# Supplementary Note: Nanobody Variants Against Holo-[acyl-carrier-protein] Synthase

The target is holo-[acyl-carrier-protein] synthase from the *Bacillus cereus* group.

Target sequence: MILGIGFDLVEIERVSRIYKRSPRILQTFLTNKEKVYFDQIMNEHRKFEWLSGRFSAKEAAIKAISSGLGILIKFTDIEILYDELGRPTICLTDEIQSKLLFRVNWNLSITHTKTTAGAFVIIEKIL

Starting nanobody, numbered sequentially along the chain: QVQLVESGGGLVQAGGSLKVSCAASGRDVFIAIFAWFRQAPGKEREFVSGIDWLERTLYADSVKGRFTISRDNTKNTVSLQMDSLKPEDTAVYYCAAVDGFASLGYIRFAADYWGQGTQVTVSS

This is the structural model for those sequences.
């Protein structure tokens, strides 16, 4: 049973411009593990494609959980890392996970053009 | 800790314009979402407008088309330009902020920091 759906698009140049003016956004945007991954990306264009993808994915996840479950969360409550197949996967912090009355599956897809990052999230109930 | 300080309130005649501003200060501060709320005497505090770090905006229906929110990320400031003011816009205007990243709609229901408010009075 689908509980919620979220979708978001963001301009990569807008993300890169704001980051360059205020690099400290990483402290309020990314988890520690995500920051480690971000720091390992050497190519500047790939850094901002990656960062924009994470922003759109977290926005989509927040929209999905708020519309489906009525839970309000922050970006740092969401961690998006890679599974063994290289797919981005969503994990919630323990604090937010404890608010859920049942287990859910997160389905996430992230894509980019040269100028735009986008993400789509579906939350399913595990029965 | 983040401190929010509002300025620019005052007295204005109906149909006039006024700009209120809010500065965020603190150690290594970056504000993901700024918002304006207002509270008229005897009423509950209500959402007026919000703006995220990508400058996407939200407005309450009662102010849409008359009020414009903007921010300066370099100075960590947010402003509310209020045009075509009405007596029912009379209130204490509060700056509010979320210090982490959140959906822009989040600010309507909760904020981490609040200013002390600035009085806006619209005479008929």
């Amino acid at each position: 049973m689908i509980l919620g759906i979220g979708f978001d698009l963001v301009e990569i140049e807008r993300v890169s411009r704001i980051y360059k003016r205020s690099p400290r956004i990483l402290q309020t945007f990314l988890t520690n593990k995500e920051k480690v991954y971000f720091d390992q990306i050497m190519n500047e264009h790939r850094k901002f494609e990656w960062l924009s993808g994470r922003f759109s994915a977290k926005e989509a996840a927040i929209k999905a959980i708020s519309s489906g479950l009525g839970i309000l969360i922050k970006f740092t409550d969401i961690e998006i890392l890679y599974d063994e197949l290289g797919r981005p996967t969503i994990c919630l912090t323990d604090e937010i996970q404890s608010k859920l009355l049942f287990r859910v599956n997160w389905n996430l897809s992230i894509t980019h053009t040269k100028t735009t990052a986008g993400a789509f999230v579906i939350i399913e109930k595990i029965l | 800790q983040v401190q929010l300080v509002e300025s620019g309130g005052g007295l204005v005649q109906a149909g006039g314009s006024l700009k209120v501003s809010c500065a965020a200060s603190g150690r290594d501060v970056f504000i993901a979402i700024f918002a304006w709320f207002r509270q008229a005497p005897g009423k509950e505090r209500e959402f007026v407008s919000g703006i995220d770090w990508l400058e996407r905006t939200l407005y309450a229906d009662s102010v849409k088309g008359r009020f414009t929110i903007s921010r300066d990320n370099t100075k960590n400031t947010v402003s509310l330009q209020m045009d075509s003011l009405k007596p029912e816009d009379t209130a204490v205007y509060y700056c509010a902020a979320v210090d982490g990243f959140a959906s822009l709609g989040y600010i309507r229901f909760a904020a981490d920091y609040w200013g002390q408010g600035t009085q806006v009075t619209v005479s008929s």

No laboratory binding measurements inform this note; the structures and the effects of every change are computed predictions.

## Alanine 110 to serine

The first design carried one change to the starting nanobody, which served as the baseline: alanine 110 to serine, in CDR3. It performed on a par with the baseline in silico, and the baseline stayed as it was. Neither Ala110 nor Ser110 made a steady contact with the target. A small side chain replaced another small one away from the modelled contacts, which probably explains the lack of effect.

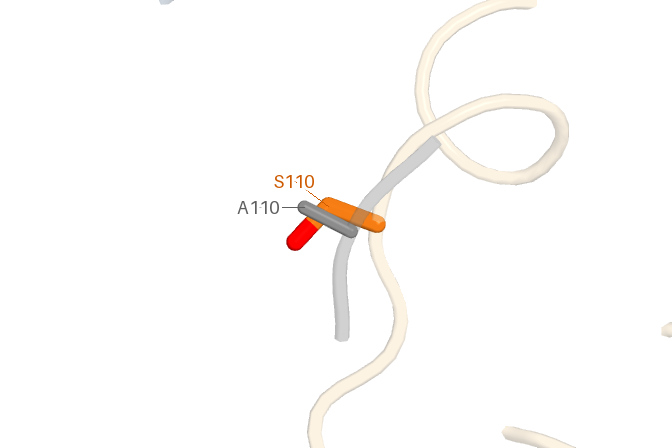
Close-up of alanine 110 to serine, with the old side chain in gray and the new one in orange; no target residue is close enough to be drawn. Here and below, any dashes link polar atoms that lie close in one sampled model; the description keeps to bonds found in a majority of the models.

## Tyrosine 106 to leucine

The next design changed tyrosine 106 to leucine, also in CDR3. It neither outperformed nor underperformed the baseline in silico, so the starting nanobody was retained. Tyr106 had rested against the target's Leu72 and Lys74. Leu106 kept the contact with Leu72 and exchanged Lys74 for Ser66. Both side chains offer nonpolar surface to Leu72, a likely reason that the swap was tolerated.

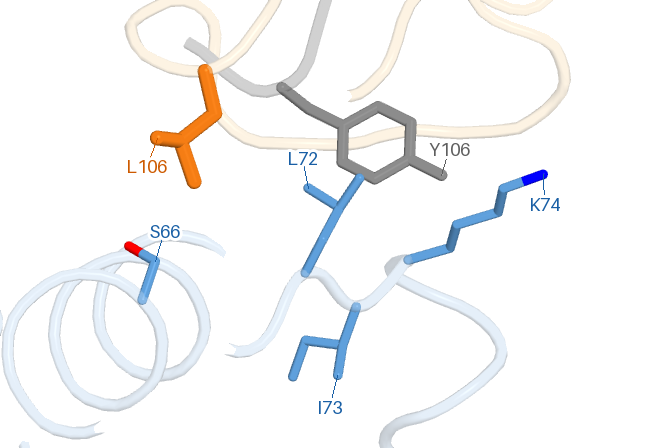
Close-up of tyrosine 106 to leucine, with target residues Ser66, Leu72, Ile73 and Lys74 in blue.

## Isoleucine 31 to leucine and phenylalanine 101 to arginine

This design paired isoleucine 31 to leucine, in CDR1, with phenylalanine 101 to arginine, in CDR3. It outperformed the baseline in silico and became the new baseline. Ile31 had made no steady contact, whereas Leu31 lay against the target's Ile25. Phe101 had touched Ile25, Thr28, Phe29, Phe55 and Phe75; Arg101 kept only Thr28 from that group and added Lys74, despite their like charges. The backbone-to-backbone hydrogen bond between position 101 and Phe75 persisted. The new Leu31 contact may have helped, but the contacts do not show why giving up so much aromatic surface was acceptable, and the two effects cannot be separated.

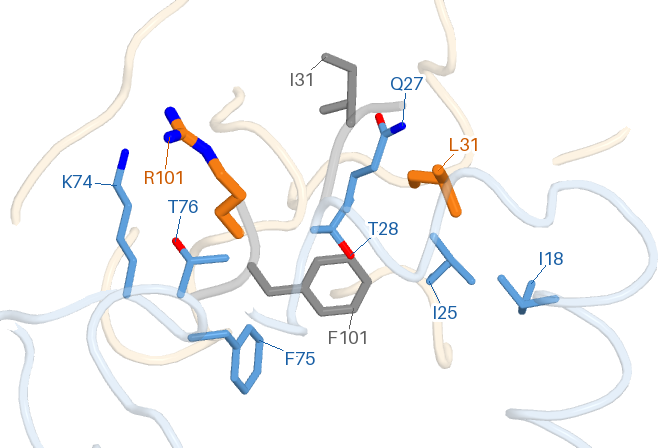
Close-up of isoleucine 31 to leucine and phenylalanine 101 to arginine, with target residues including Ile25, Thr28, Lys74 and Phe75 in blue.

## Leucine 31 to phenylalanine, leucine 54 to isoleucine and leucine 104 to phenylalanine

Three changes were made together: leucine 31 to phenylalanine in CDR1, leucine 54 to isoleucine in CDR2 and leucine 104 to phenylalanine in CDR3. The design underperformed the baseline by a wide margin in silico and was not carried forward. In the baseline, Leu31 touched Ile25 and Leu104 came only marginally near Glu59. Leu54 lay against Arg14, Val15 and Phe55, while its backbone hydrogen-bonded to Arg14. The variant could not be placed reliably on the target, so no new contacts can be read, nor can any one change be blamed.

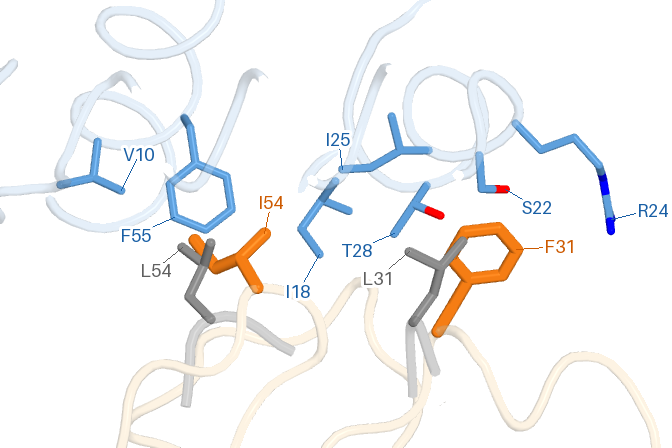
Close-up of leucine 31 to phenylalanine and leucine 54 to isoleucine, with target residues including Val10, Ile18, Ile25 and Phe55 in blue.

## Arginine 27 to histidine, aspartate 28 to asparagine and phenylalanine 30 to leucine

Here CDR1 received three changes: arginine 27 to histidine, aspartate 28 to asparagine and phenylalanine 30 to leucine. In silico, the design fell far short of the baseline, which was kept. Asp28 had formed a salt bridge with the target's Arg24; Asn28 made no steady contact. Phe30 had covered parts of Ile18, Arg21 and Ser22, but Leu30 only grazed Ser22. His27 stayed at the margin of Arg24, where Arg27 had placed a like charge. Loss of the charge pairing at position 28 is a plausible contributor, since neutral asparagine cannot replace it, though the three changes were not tested apart.

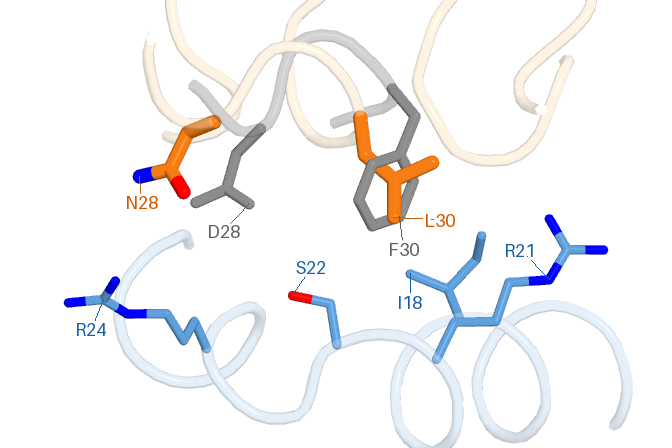
Close-up of aspartate 28 to asparagine and phenylalanine 30 to leucine, with target residues Ile18, Arg21, Ser22 and Arg24 in blue.

## Serine 103 to arginine

This design changed serine 103 to arginine, in CDR3. It underperformed in silico, and the baseline did not move. Ser103 had sat against the target's Ile62 and Phe75. Arg103 kept both contacts and gained a salt bridge with Glu59, but it also approached Lys63, which carries the same charge. Repulsion from Lys63 may have offset the gain at Glu59.

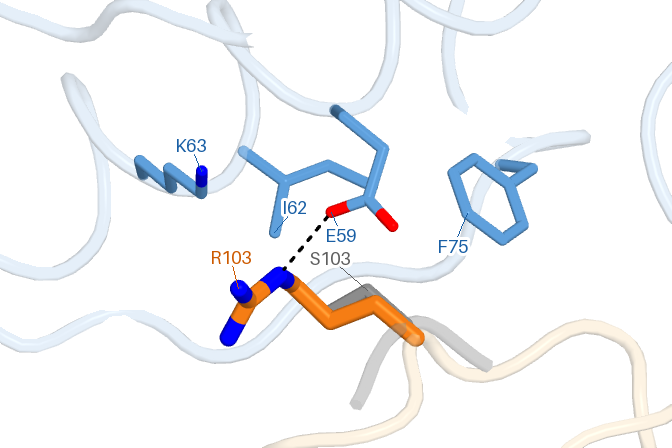
Close-up of serine 103 to arginine, with target residues Glu59, Ile62, Lys63 and Phe75 in blue.

## Glycine 100 to valine, serine 103 to aspartate and aspartate 112 to threonine

Three CDR3 changes were combined: glycine 100 to valine, serine 103 to aspartate and aspartate 112 to threonine. The result underperformed the baseline heavily in silico and was set aside. Gly100 had come slightly within reach of Thr28 and Phe75, Ser103 had touched Ile62 and Phe75, and Asp112 had been at the edge of Lys74. With the variant, the model gave no dependable placement, so the contacts cannot explain the loss or divide it among the three changes.

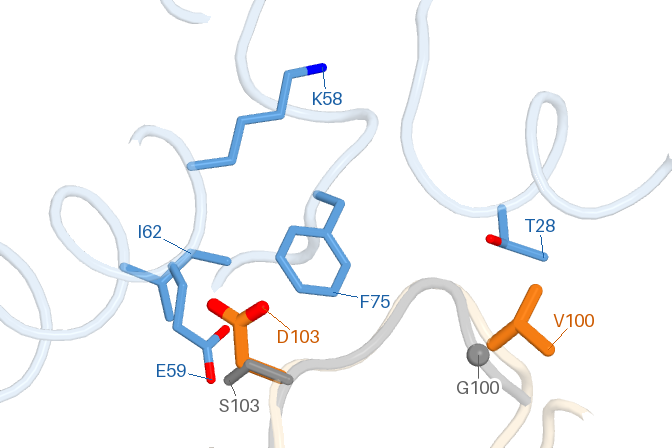
Close-up of glycine 100 to valine and serine 103 to aspartate, with the variant laid onto the earlier design's pose and target residues including Thr28, Glu59, Ile62 and Phe75 in blue.

## Leucine 31 to arginine

Position 31 in CDR1 was changed alone, from leucine to arginine. The design held level with the baseline in silico and did not replace it. Arg31 kept the contact with Ile25 and added hydrogen bonds to Gln27 and to the backbone of Arg24. It also brought its positive charge near that of Arg24, and Phe30 lost its contact with Arg21. The new polar contacts were perhaps balanced by the like charges.

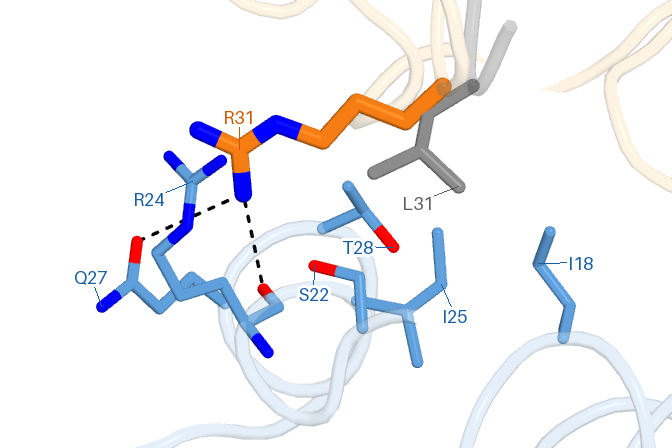
Close-up of leucine 31 to arginine, with target residues including Arg24, Ile25, Gln27 and Thr28 in blue.

## Alanine 102 to tyrosine

The single change here was alanine 102 to tyrosine, in CDR3. Outperforming its predecessor in silico, this design became the baseline. Ala102 had reached Lys74 and Phe75 only marginally, whereas Tyr102 lay firmly against Lys74. Nearby, Ser103 gained a hydrogen bond to Glu59 but lost Phe75, and Tyr106 lost Lys74. The larger side chain's added contact with Lys74 is a reasonable explanation for the predicted gain.

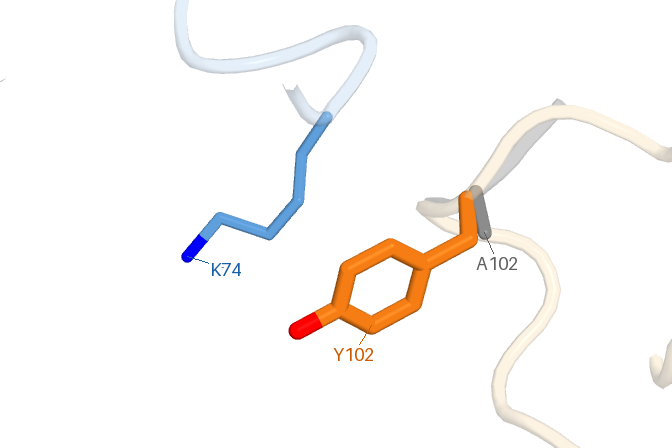
Close-up of alanine 102 to tyrosine, with target residue Lys74 in blue.

## Leucine 54 to valine, arginine 101 to threonine and serine 103 to phenylalanine

This design joined leucine 54 to valine, in CDR2, with arginine 101 to threonine and serine 103 to phenylalanine, both in CDR3. It underperformed by a large margin in silico, leaving the baseline unchanged. Val54 kept the backbone hydrogen bond to Arg14 and the contact with Phe55, but lost side-chain contact with Arg14 and Val15. Thr101 still touched Thr28, gained contact with Lys74 and kept the backbone link to Phe75. Phe103 touched Ile62, Leu72 and Phe75 but gave up the hydrogen bond to Glu59. The shorter Val54 and the lost polar contact may both have hurt, yet the surviving contacts do not account for so large a drop.

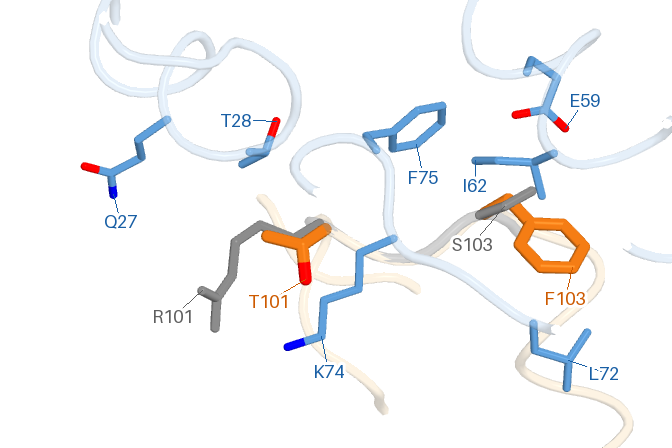
Close-up of arginine 101 to threonine and serine 103 to phenylalanine, with target residues including Thr28, Glu59, Ile62 and Phe75 in blue.

## Arginine 27 to phenylalanine and phenylalanine 30 to aspartate

Two CDR1 changes came together: arginine 27 to phenylalanine and phenylalanine 30 to aspartate. In silico the design was indistinguishable in rank from the baseline, which remained in place. Arg27 had sat near Arg24 with a like charge, and Phe27 made no steady contact. Asp30 kept Phe30's contacts with Arg21 and Ser22, adding a salt bridge with Arg21 and a hydrogen bond to Ser22. Aspartate's charge suits this basic patch, but the contacts do not show why the pair brought no net gain.

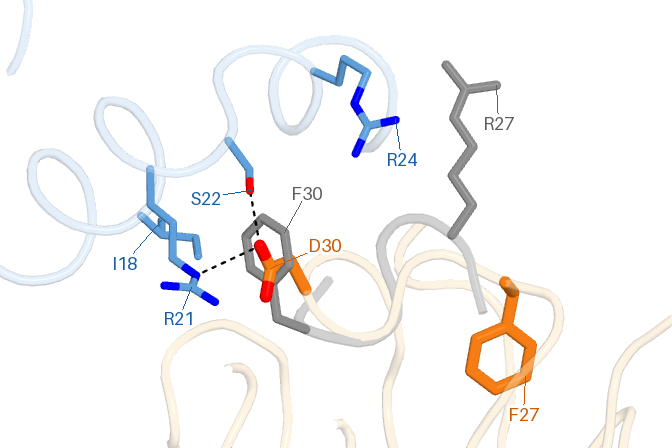
Close-up of arginine 27 to phenylalanine and phenylalanine 30 to aspartate, with target residues Ile18, Arg21, Ser22 and Arg24 in blue.

## Glycine 105 to isoleucine

Glycine 105 to isoleucine, in CDR3, was the only change in this design. It outperformed the baseline in silico and was carried forward. Gly105 had made no steady contact; Ile105 lay against the target's Ile62 and Lys63. The added nonpolar surface meeting Ile62 probably accounts for the improvement.

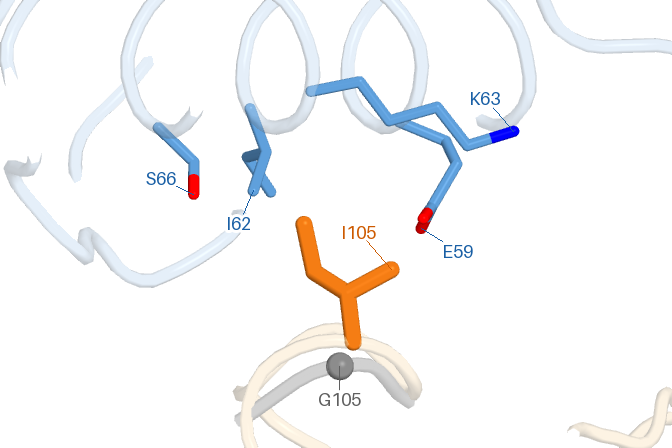
Close-up of glycine 105 to isoleucine, with target residues Glu59, Ile62, Lys63 and Ser66 in blue.

## Leucine 31 to valine and glycine 100 to alanine

This design combined leucine 31 to valine, in CDR1, with glycine 100 to alanine, in CDR3. It underperformed in silico and was dropped. Leu31 had touched Ile25 and Thr28, while the shorter Val31 reached only Ile25. Ala100 remained marginal to the target, as Gly100 had been. The lost contact at position 31 may have contributed, but the role of position 100 was not isolated.

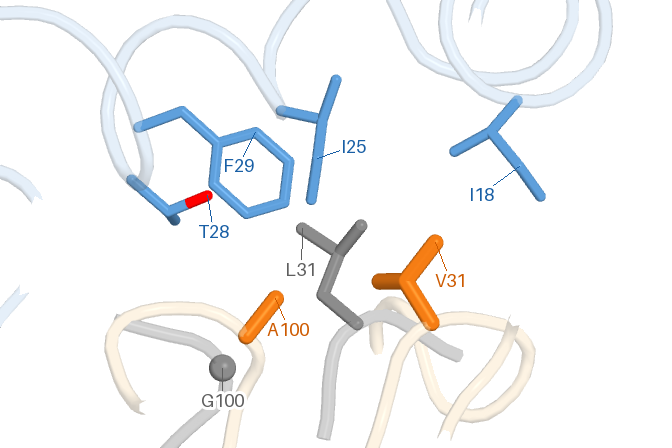
Close-up of leucine 31 to valine and glycine 100 to alanine, with target residues Ile18, Ile25, Thr28 and Phe29 in blue.

## Phenylalanine 30 to aspartate and alanine 32 to leucine

Two more CDR1 changes were paired: phenylalanine 30 to aspartate and alanine 32 to leucine. The design outperformed the baseline in silico and took its place. Phe30 had touched only Ser22; Asp30 hydrogen-bonded to Ser22 and formed a salt bridge with Arg24. Neither Ala32 nor Leu32 made a steady contact. Elsewhere, Leu31 gained Arg24, Leu54 gained Ile18, and Trp53 exchanged Ile18 for Thr28. Opposite charges at Asp30 and Arg24 offer a likely partial reason, though any indirect effect of Leu32 remains unresolved.

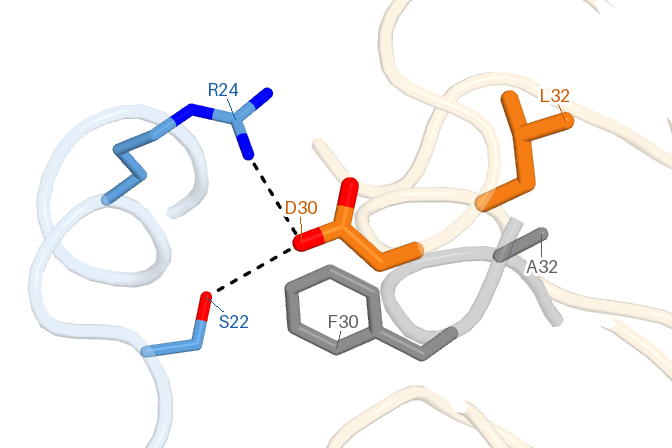
Close-up of phenylalanine 30 to aspartate and alanine 32 to leucine, with target residues Ser22 and Arg24 in blue.

## Isoleucine 33 to valine, phenylalanine 109 to arginine and alanine 110 to lysine

This design brought together isoleucine 33 to valine, in CDR1, and two CDR3 changes, phenylalanine 109 to arginine and alanine 110 to lysine. It outperformed the baseline in silico and succeeded it. Positions 33 and 110 lacked steady target contacts both before and after. Phe109 had also lacked them, and Arg109 came only marginally near Ser66, Gly70 and Leu72. Leu31 gained Gln27, and Glu55 gained Ile18. These small shifts do not clearly explain the result, and no single change can be credited.

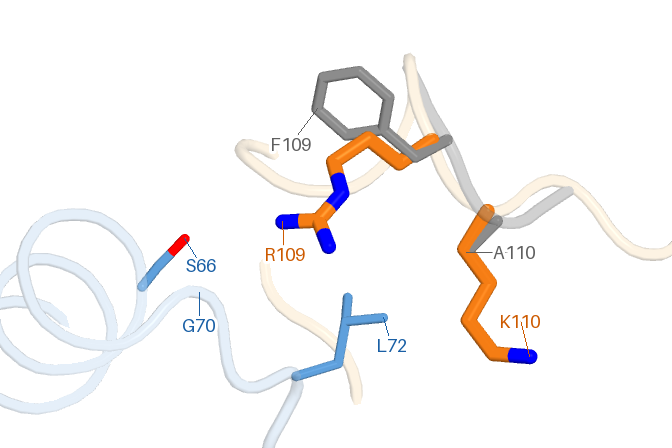
Close-up of phenylalanine 109 to arginine and alanine 110 to lysine, with target residues Ser66, Gly70 and Leu72 in blue.

## Arginine 109 to histidine

Position 109 in CDR3 was changed again, from arginine to histidine. The design equalled the baseline in silico without displacing it. His109 lost the marginal approach to Ser66, Gly70 and Leu72. Tyr106 also lost its contact with Ser66 and its side-chain hydrogen bond to the backbone of Ile71. Arg109's contacts were slight to begin with, which may be why their loss mattered little.

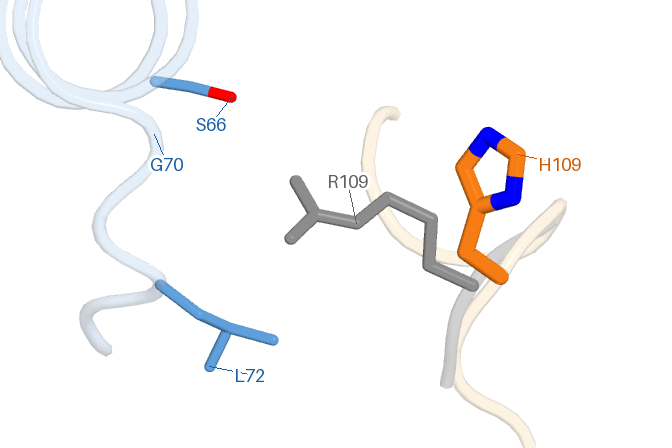
Close-up of arginine 109 to histidine, with target residues Ser66, Gly70 and Leu72 in blue.

## Final design

The best design overall was the one that introduced Val33, Arg109 and Lys110 on top of the earlier retained changes. It outperformed the starting nanobody by a large margin in silico, with a confidently modelled interface.

Final sequence: QVQLVESGGGLVQAGGSLKVSCAASGRDVDLLVFAWFRQAPGKEREFVSGIDWLERTLYADSVKGRFTISRDNTKNTVSLQMDSLKPEDTAVYYCAAVDGRYSLIYIRRKADYWGQGTQVTVSS

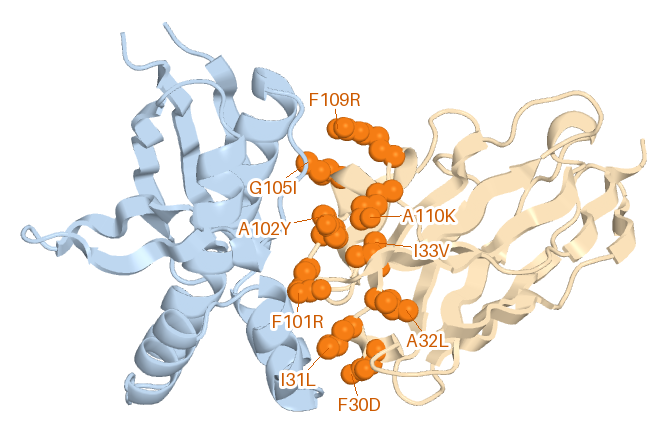
The whole final complex, with the target in pale blue, the binder in pale orange and the side chains that differ from the start shown as orange spheres.

## What this target wants from a binder

The predictions favor acidic CDR1 side chains facing the target's basic helix. Asp28 and Asp30 both paired with Arg24 in the final model, although neither position was tested alone. At position 31, leucine or arginine was favored; valine and phenylalanine appeared only in underperforming combinations.

In CDR2, the predictions favor keeping Leu54 against Val15, Ile18 and Phe55, since isoleucine and valine both featured in large losses, always alongside other changes. Trp53 covered Ile25, Thr28, Phe29 and Phe55, while Glu55 and Arg56 formed salt bridges with Arg21 and Asp8. These three were never varied, so their importance is inferred from contacts alone.

In CDR3, the clearest lessons come from single changes: a large aromatic side chain at 102, against Lys74, and a branched nonpolar one at 105, against Ile62 and Lys63. Position 103 favored small, polar serine, which could hydrogen-bond to Glu59. Arginine there underperformed on its own, while aspartate and phenylalanine did so in combinations. Arg101 was retained, but its own contribution is unproven. Position 106 accepted tyrosine or leucine in the starting design, and 109 accepted arginine or histidine in the final one.

The predictions advise against a positive charge near Lys63 from position 103, and against replacing Asp28 with a neutral residue. They also urge caution in enlarging Gly100, since both attempts underperformed in company with other changes.